The starting design was a 65-residue helical minibinder directed at coenzyme PQQ synthesis protein D from Aliiglaciecola.

Target sequence: MLDSNIKFKLSDNALFQKVVDETVILDSVTGQYYTLDPIGTEMVEALNAGKTVSQVVALIEQDYDANAENIQADLTELIDKMTGKGLLVEDV

Starting binder sequence: MSKEEEVEEIKKVIRKMIKVLEKSGKNEDLIEFLKELLRIIDEYYEELSGEEAKFYLLSYASIRI

A model of the two together, with the target as the first chain:
């Protein structure tokens, strides 16, 4: 469970390019690239703008009229996957 | 956004990816794929929708997060 006050930002190695409502993320070191759906795109955009985990959950809840517990679980999973791939880092 | 604007946005993304990859000096196969995709988009512009161009770019991605 992530601390609700932690901030994240895109790694310097990650090229984040929005394509309409979805995203391509290119890892410039490995050449692997990934995709995010519209909700994942909003989550990462908000994180990279300096919002905390709790702030992102609140934003997505407002925008999608969705259950906050489900949003928090999805955001936690996304952060875990992206940090594990070196695409997100903690912003200390 | 119009269909024409979507195609132009996709082309901009592809060009940016090529530029970044070329600086590394690696990933020649991906660079070649992206350059070929740009050529196909330009050649078949009237017949290829923005959604189709997006599909081809995104389908090469090995991992959806």
């Amino acid at each position: 469970m992530l601390d609700s006050n932690i901030k994240f930002k895109l790694s310097d190695n990650a090229l984040f390019q929005k394509v309409v409502d979805e995203t391509v993320i290119l890892d410039s070191v490995t050449g692997q690239y990934y995709t995010l759906d519209p909700i994942g795109t909003e989550m990462v955009e908000a994180l990279n703008a300096g919002k905390t985990v709790s702030q992102v959950v609140a934003l997505i809840e407002q925008d999608y009229d969705a259950n906050a517990e489900n949003i928090q679980a999805d955001l936690t999973e996304l952060i875990d996957k992206m940090t594990g791939k070196g695409l997100l880092v903690e912003d200390v | 956004m119009s269909k024409e604007e979507e195609v132009e946005e996709i082309k901009k993304v592809i060009r940016k990816m090529i530029k970044v990859l070329e600086k590394s000096g690696k990933n020649e196969d991906l660079i070649e794929f992206l350059k070929e995709l740009l050529r196909i988009i330009d050649e078949y512009y009237e017949e290829l929708s923005g959604e189709e161009a997006k599909f081809y770019l995104l389908s090469y991605a090995s991992i959806r997060i």

The binder's first helix lay across the target's strands, with V13 against target Q17 and V19, and M17 against target V24, L26 and Y33. Binder L57, in the third helix, made a backbone hydrogen bond to target Y33, while the tail residues I63 and I65 paired with the backbone of target T35. All structures and binding effects described here came from computation, not experiment. Mutations always refer to the binder, and each variant was built on the current lead, the best design up to that point.

## L30A and S62G

With L30A and S62G, the binder ranked above the starting design in predicted binding. In the second helix, residue 30 exchanged packing on target Y33 for packing on G31, while loop residue 62 remained in only light contact. Binder L57 gained target V24, and I65 gained target L78. Smaller side chains may have allowed a closer fit, though neither mutation was tested alone. Both were kept.

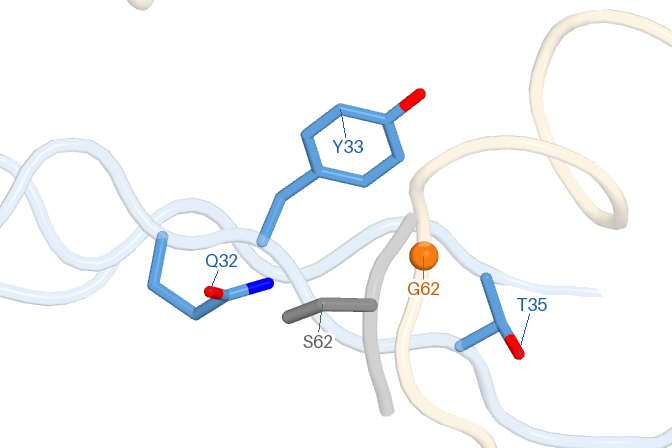
S62G beside target Q32, Y33 and T35, with the old side chain gray, the new one orange and target residues blue. Each close-up shows one of several predicted models, with close polar atoms joined by dashes; a bond that most other predictions lack is treated as absent in the text.

## L57Y

L57Y reduced predicted binding and was discarded. Leucine had packed on target V24 and Y33 and hydrogen-bonded to Y33 through its backbone, whereas tyrosine only grazed Y33. Binder L58 also shifted from target E22 and T35 to V24, suggesting that the ring was too bulky for this site.

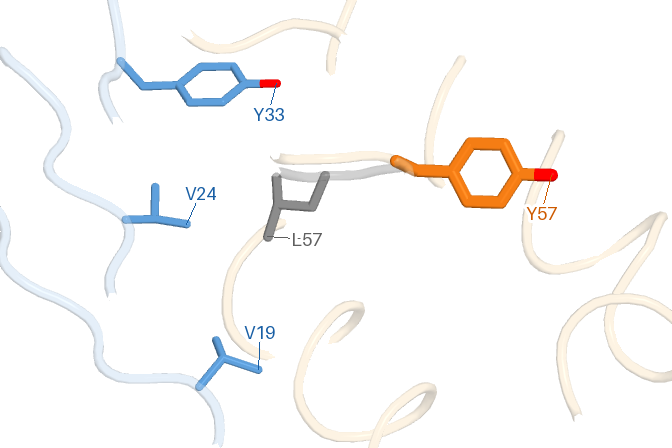
L57Y with target V19, V24 and Y33.

## V13N

Benchmarked against the current lead, V13N ranked far lower for predicted binding and was dropped. Valine had packed on target Q17 and V19, but with asparagine the binder could not be placed reliably. The polar amide probably suited this snug, largely nonpolar contact poorly.

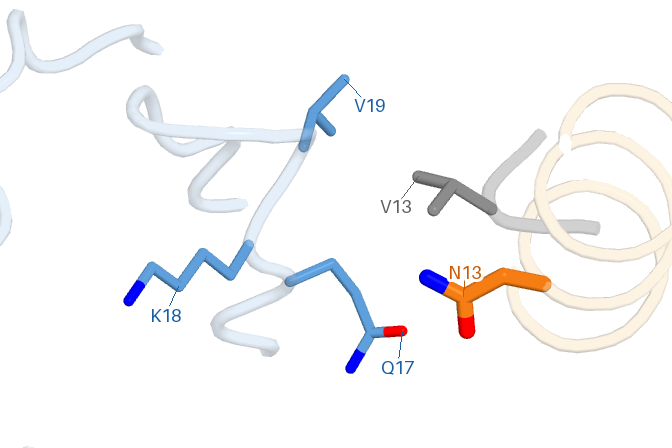
V13N, overlaid on the earlier design's pose, with target Q17, K18 and V19.

## N27F

Taken alone, N27F was predicted to bind about as tightly as the current lead. This loop position gave up a hydrogen bond to the backbone of target S28 and gained packing on T30 and G31. The changes may have canceled out, and asparagine stayed.

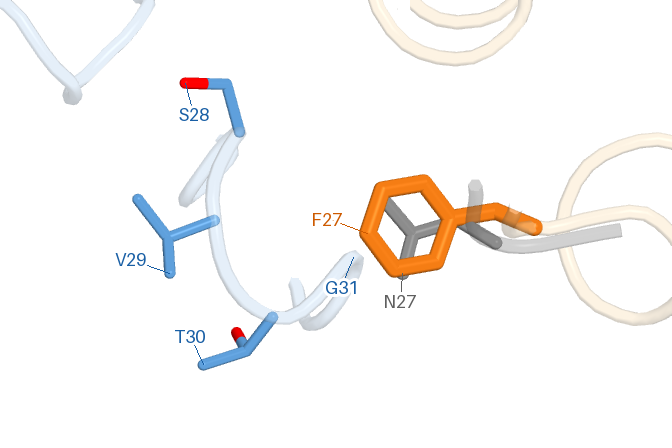
N27F with target S28, V29, T30 and G31.

## E6K and S24K

With E6K and S24K, both in the first helix, predicted binding improved. Residue 6 had no lasting target contact in either form, and K24 only brushed target N13 and S28. Binder E9 gained a hydrogen bond to the backbone of target V20, but other packing was lost, so the contacts offered no clear explanation. Added positive charge may have suited the acidic target. This variant became the current lead.

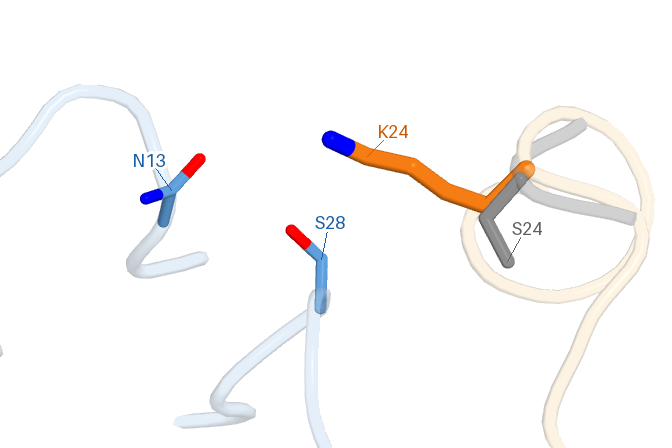
S24K with target N13 and S28.

## N27F and L48M

When N27F and L48M were modeled, the complex was destabilized. By now N27 both packed on target T30 and G31 and hydrogen-bonded to the backbone of V29, and phenylalanine preserved only the packing. Loop residue 48 made no steady contact before or after. Neither mutation was kept.

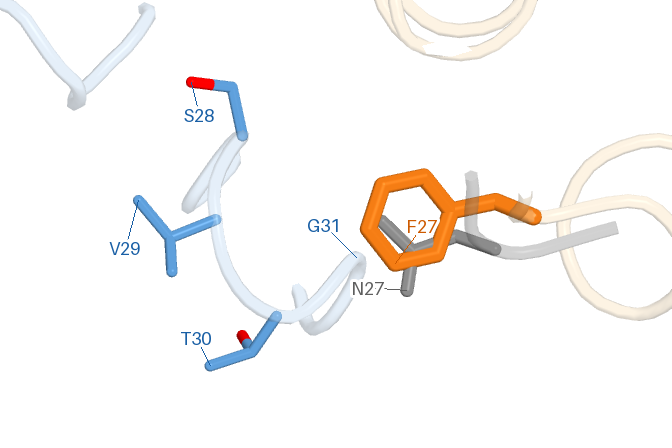
N27F with target S28, V29, T30 and G31.

## N27F on the K6/K24 background

With N27F alone, the binder ranked below the current lead in predicted binding, so L48M was not needed for a decline. The bond to target V29 again disappeared, as did the packing of binder L21 on target S28 and binder A30 on target G31. Since asparagine already reached T30 and G31 in this background, the ring probably offered little in return. N27 was retained.

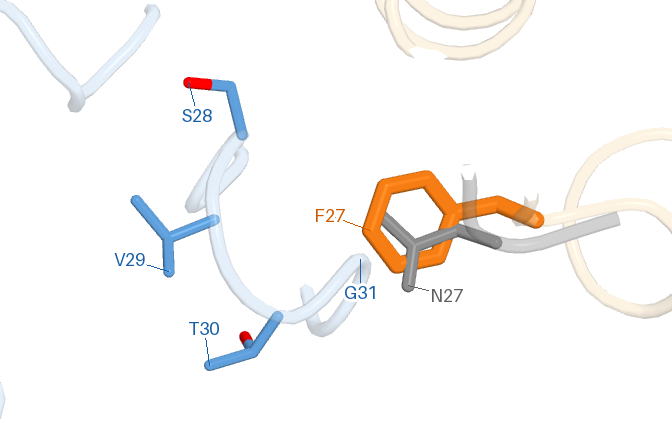
N27F with target S28, V29, T30 and G31.

## K16N and A61G

Together, K16N and A61G boosted predicted binding. Lysine had packed on target L15, whereas asparagine packed on and hydrogen-bonded to Q17, a natural partner for another amide. Residue 61, in the third helix, still only skimmed target Q32 and Y33. Binder V13 gained a backbone hydrogen bond to target Q17, and binder L34 reached target Y33. The mutations could not be credited separately, and both were carried forward.

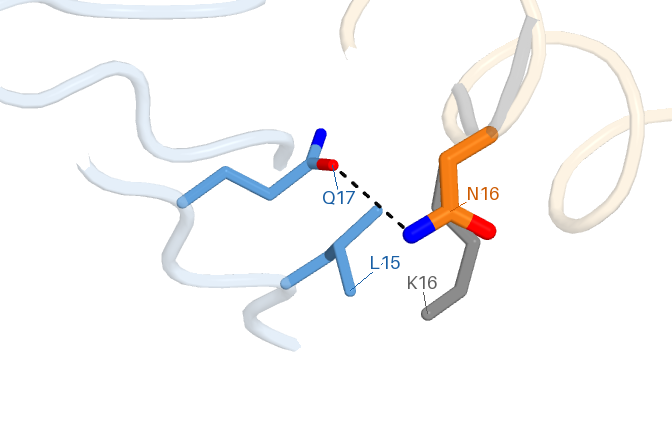
K16N with target L15 and Q17.

## V13L and L57Y

Against the current lead, the V13L and L57Y variant ranked far lower for predicted binding and was rejected. No dependable pose emerged to replace one in which both original residues packed on target V24. L57Y had already been unfavorable alone, and a longer side chain at 13 may have added crowding.

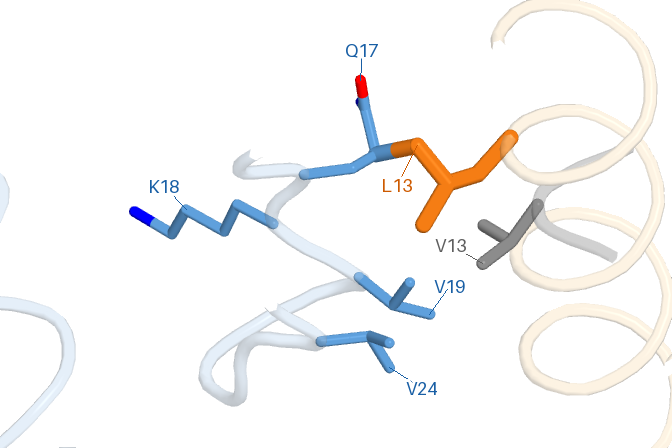
V13L with target Q17, K18, V19 and V24.

## G62F

G62F was expected to bind much less tightly than the current lead and was set aside. Glycine had scarcely touched target Y33 and T35, while phenylalanine packed on both and on V24. The extra contact therefore did not explain the result. The loop may need glycine's flexibility or small size to seat the tail.

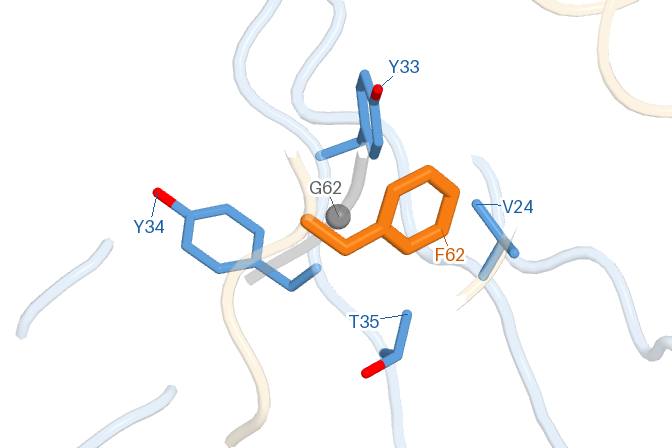
G62F with target V24, Y33, Y34 and T35.

## V13T and I63Q

With V13T and I63Q, predicted binding deteriorated sharply. Threonine kept valine's packing, but the backbone hydrogen bond to target Q17 was lost. Glutamine preserved the tail's backbone pairing and its contact with target Y34, but no longer packed on Q32. Either polar group might have been costly to bury, and neither was retained.

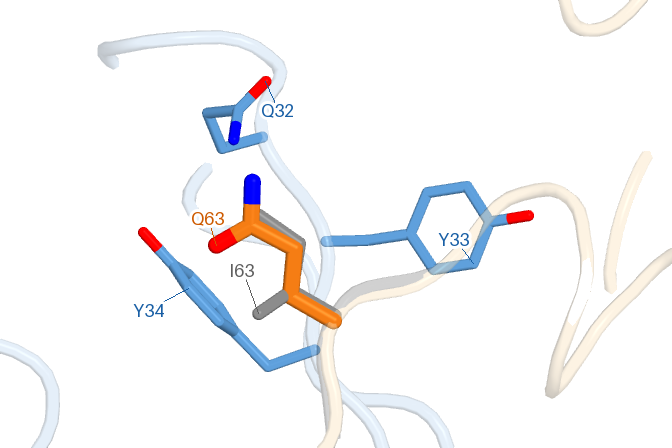
I63Q with target Q32, Y33 and Y34.

## E9I

When E9I was modeled, the complex was stabilized. Glutamate in the first helix had only glanced against target K18, V19 and V20, whereas isoleucine packed on V19. Covering that valine with a nonpolar side chain plausibly extended the hydrophobic contact beside binder V13. This variant became the current lead.

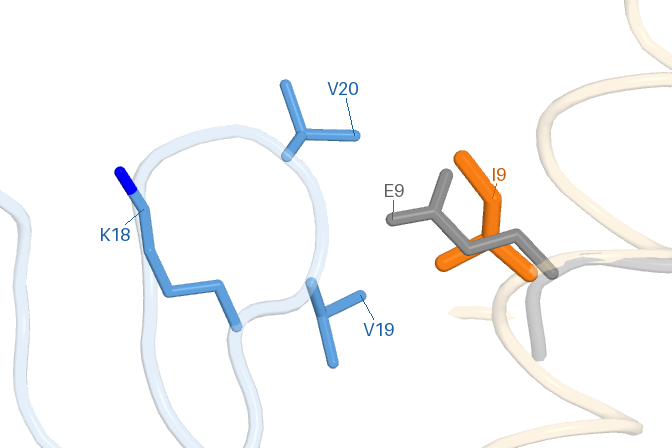
E9I with target K18, V19 and V20.

## N27F and F33Y

With N27F and F33Y, the binder fell below the current lead in predicted binding. F27 packed on target V29, T30 and G31 but lacked the hydrogen bond to V29, and binder L21 and K24 lost their contacts with target S28. Binder residue 33, in the second helix, only grazed target Y33 in either form. The decline resembled the previous N27F result, and both mutations were dropped.

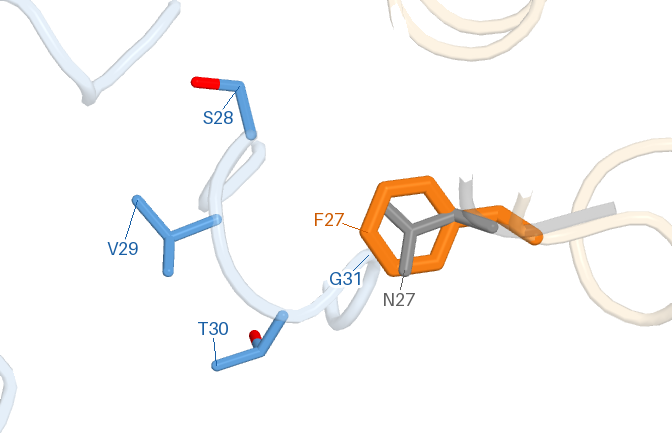
N27F with target S28, V29, T30 and G31.

## V7I and K54Q

V7I with K54Q left predicted binding essentially unaltered. Residue 7 made no persistent target contact, and residue 54, in the third helix, traded a salt bridge with target E22 for packing on V19. The salt bridge thus seemed replaceable here, but the current lead stood.

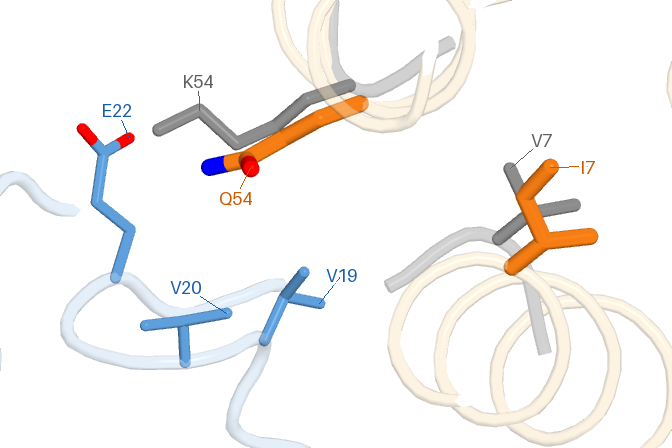
K54Q and V7I with target V19, V20 and E22.

## R64P and I65L

The R64P and I65L variant ranked about equally with the current lead for predicted binding and was not adopted. Proline gave up arginine's salt bridge with target E22 and its hydrogen bonds to T35 and L36. Leucine kept the backbone pairing with target T35 and the packing on Y34, L36 and M82, exchanging L78 and K81 for K85. Those preserved contacts may have mattered most.

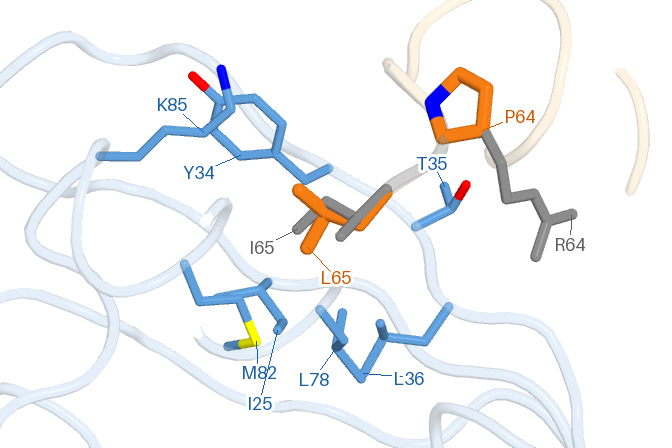
I65L and R64P with target I25, Y34, T35, L36, L78, M82 and K85.

## E47N and K54Q

The E47N and K54Q variant was expected to bind less tightly than the current lead and was discarded. Residue 47, in the second helix, had no steady target contact. Q54 replaced the salt bridge to target E22 with a hydrogen bond, and binder V13 lost target V19. Because K54Q had been tolerated alongside V7I, the cause remained uncertain.

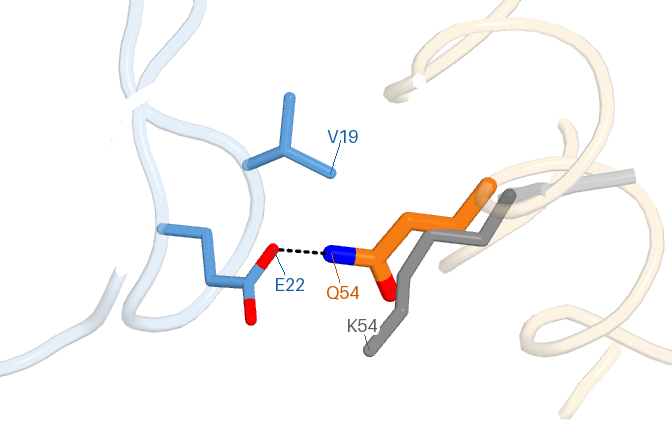
K54Q with target V19 and E22.

## L57K and G62P

With L57K and G62P, predicted binding deteriorated severely, and no credible pose was found. Lysine put a charge where leucine had packed on target V24 and Y33, while proline restricted a flexible loop position near Y33 and T35. Either could have been responsible, and neither was kept.

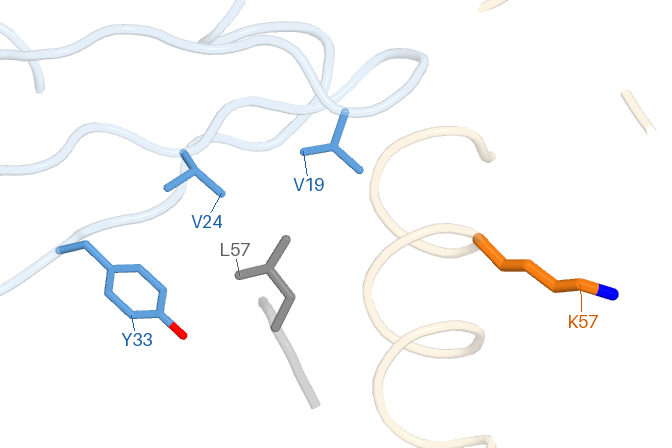
L57K, overlaid on the earlier design's pose, with target V19, V24 and Y33.

## I31V and R64P

When I31V and R64P were modeled, the complex was about as stable as before. Residue 31, in the second helix, lacked a steady target contact in either form, and P64 merely brushed target T35. Arginine's polar contacts again seemed dispensable, perhaps because water competed for them. The current lead was unchanged.

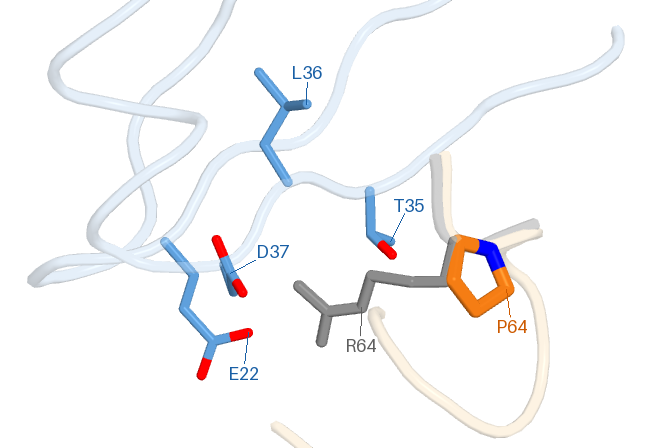
R64P with target E22, T35, L36 and D37.

## The resulting design

The best design was the E9I variant, which also carried E6K, K16N, S24K, L30A, A61G and S62G. Its predicted binding was far better than that of the start, and its interface was modeled with confidence.

Final binder sequence: MSKEEKVEIIKKVIRNMIKVLEKKGKNEDAIEFLKELLRIIDEYYEELSGEEAKFYLLSYGGIRI

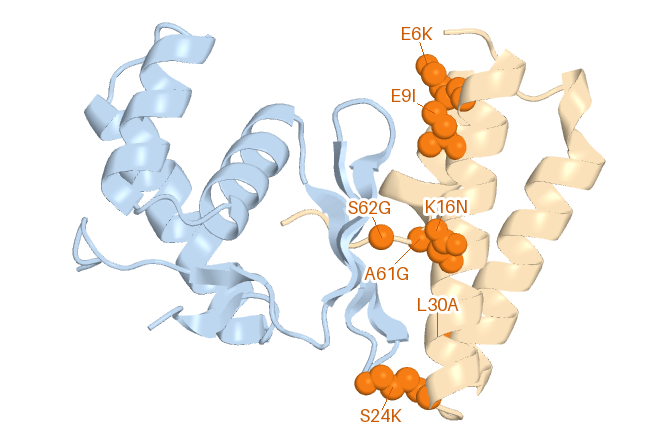
The whole final complex, with the target pale blue, the binder pale orange and side chains that differ from the start as orange spheres.

The predictions favored compact nonpolar side chains against the target's strands: isoleucine at binder position 9 on V19, valine at 13 on Q17, V19 and V24, and leucine at 57 on V24 and Y33. Binder M17, never varied, also packed on this surface. At the edges, the favored design had N16 bonding to target Q17 and N27 to the backbone of target V29, with small residues at binder positions 30, 61 and 62.

The modeled tail paired with the backbone of target Y33 and T35, with isoleucine at 63 and either isoleucine or leucine at 65, while the salt bridge from R64 appeared optional. The predictions argued against asparagine at 13, aromatic rings at 57 or 62, and phenylalanine at 27 once asparagine supplied both packing and a hydrogen bond there.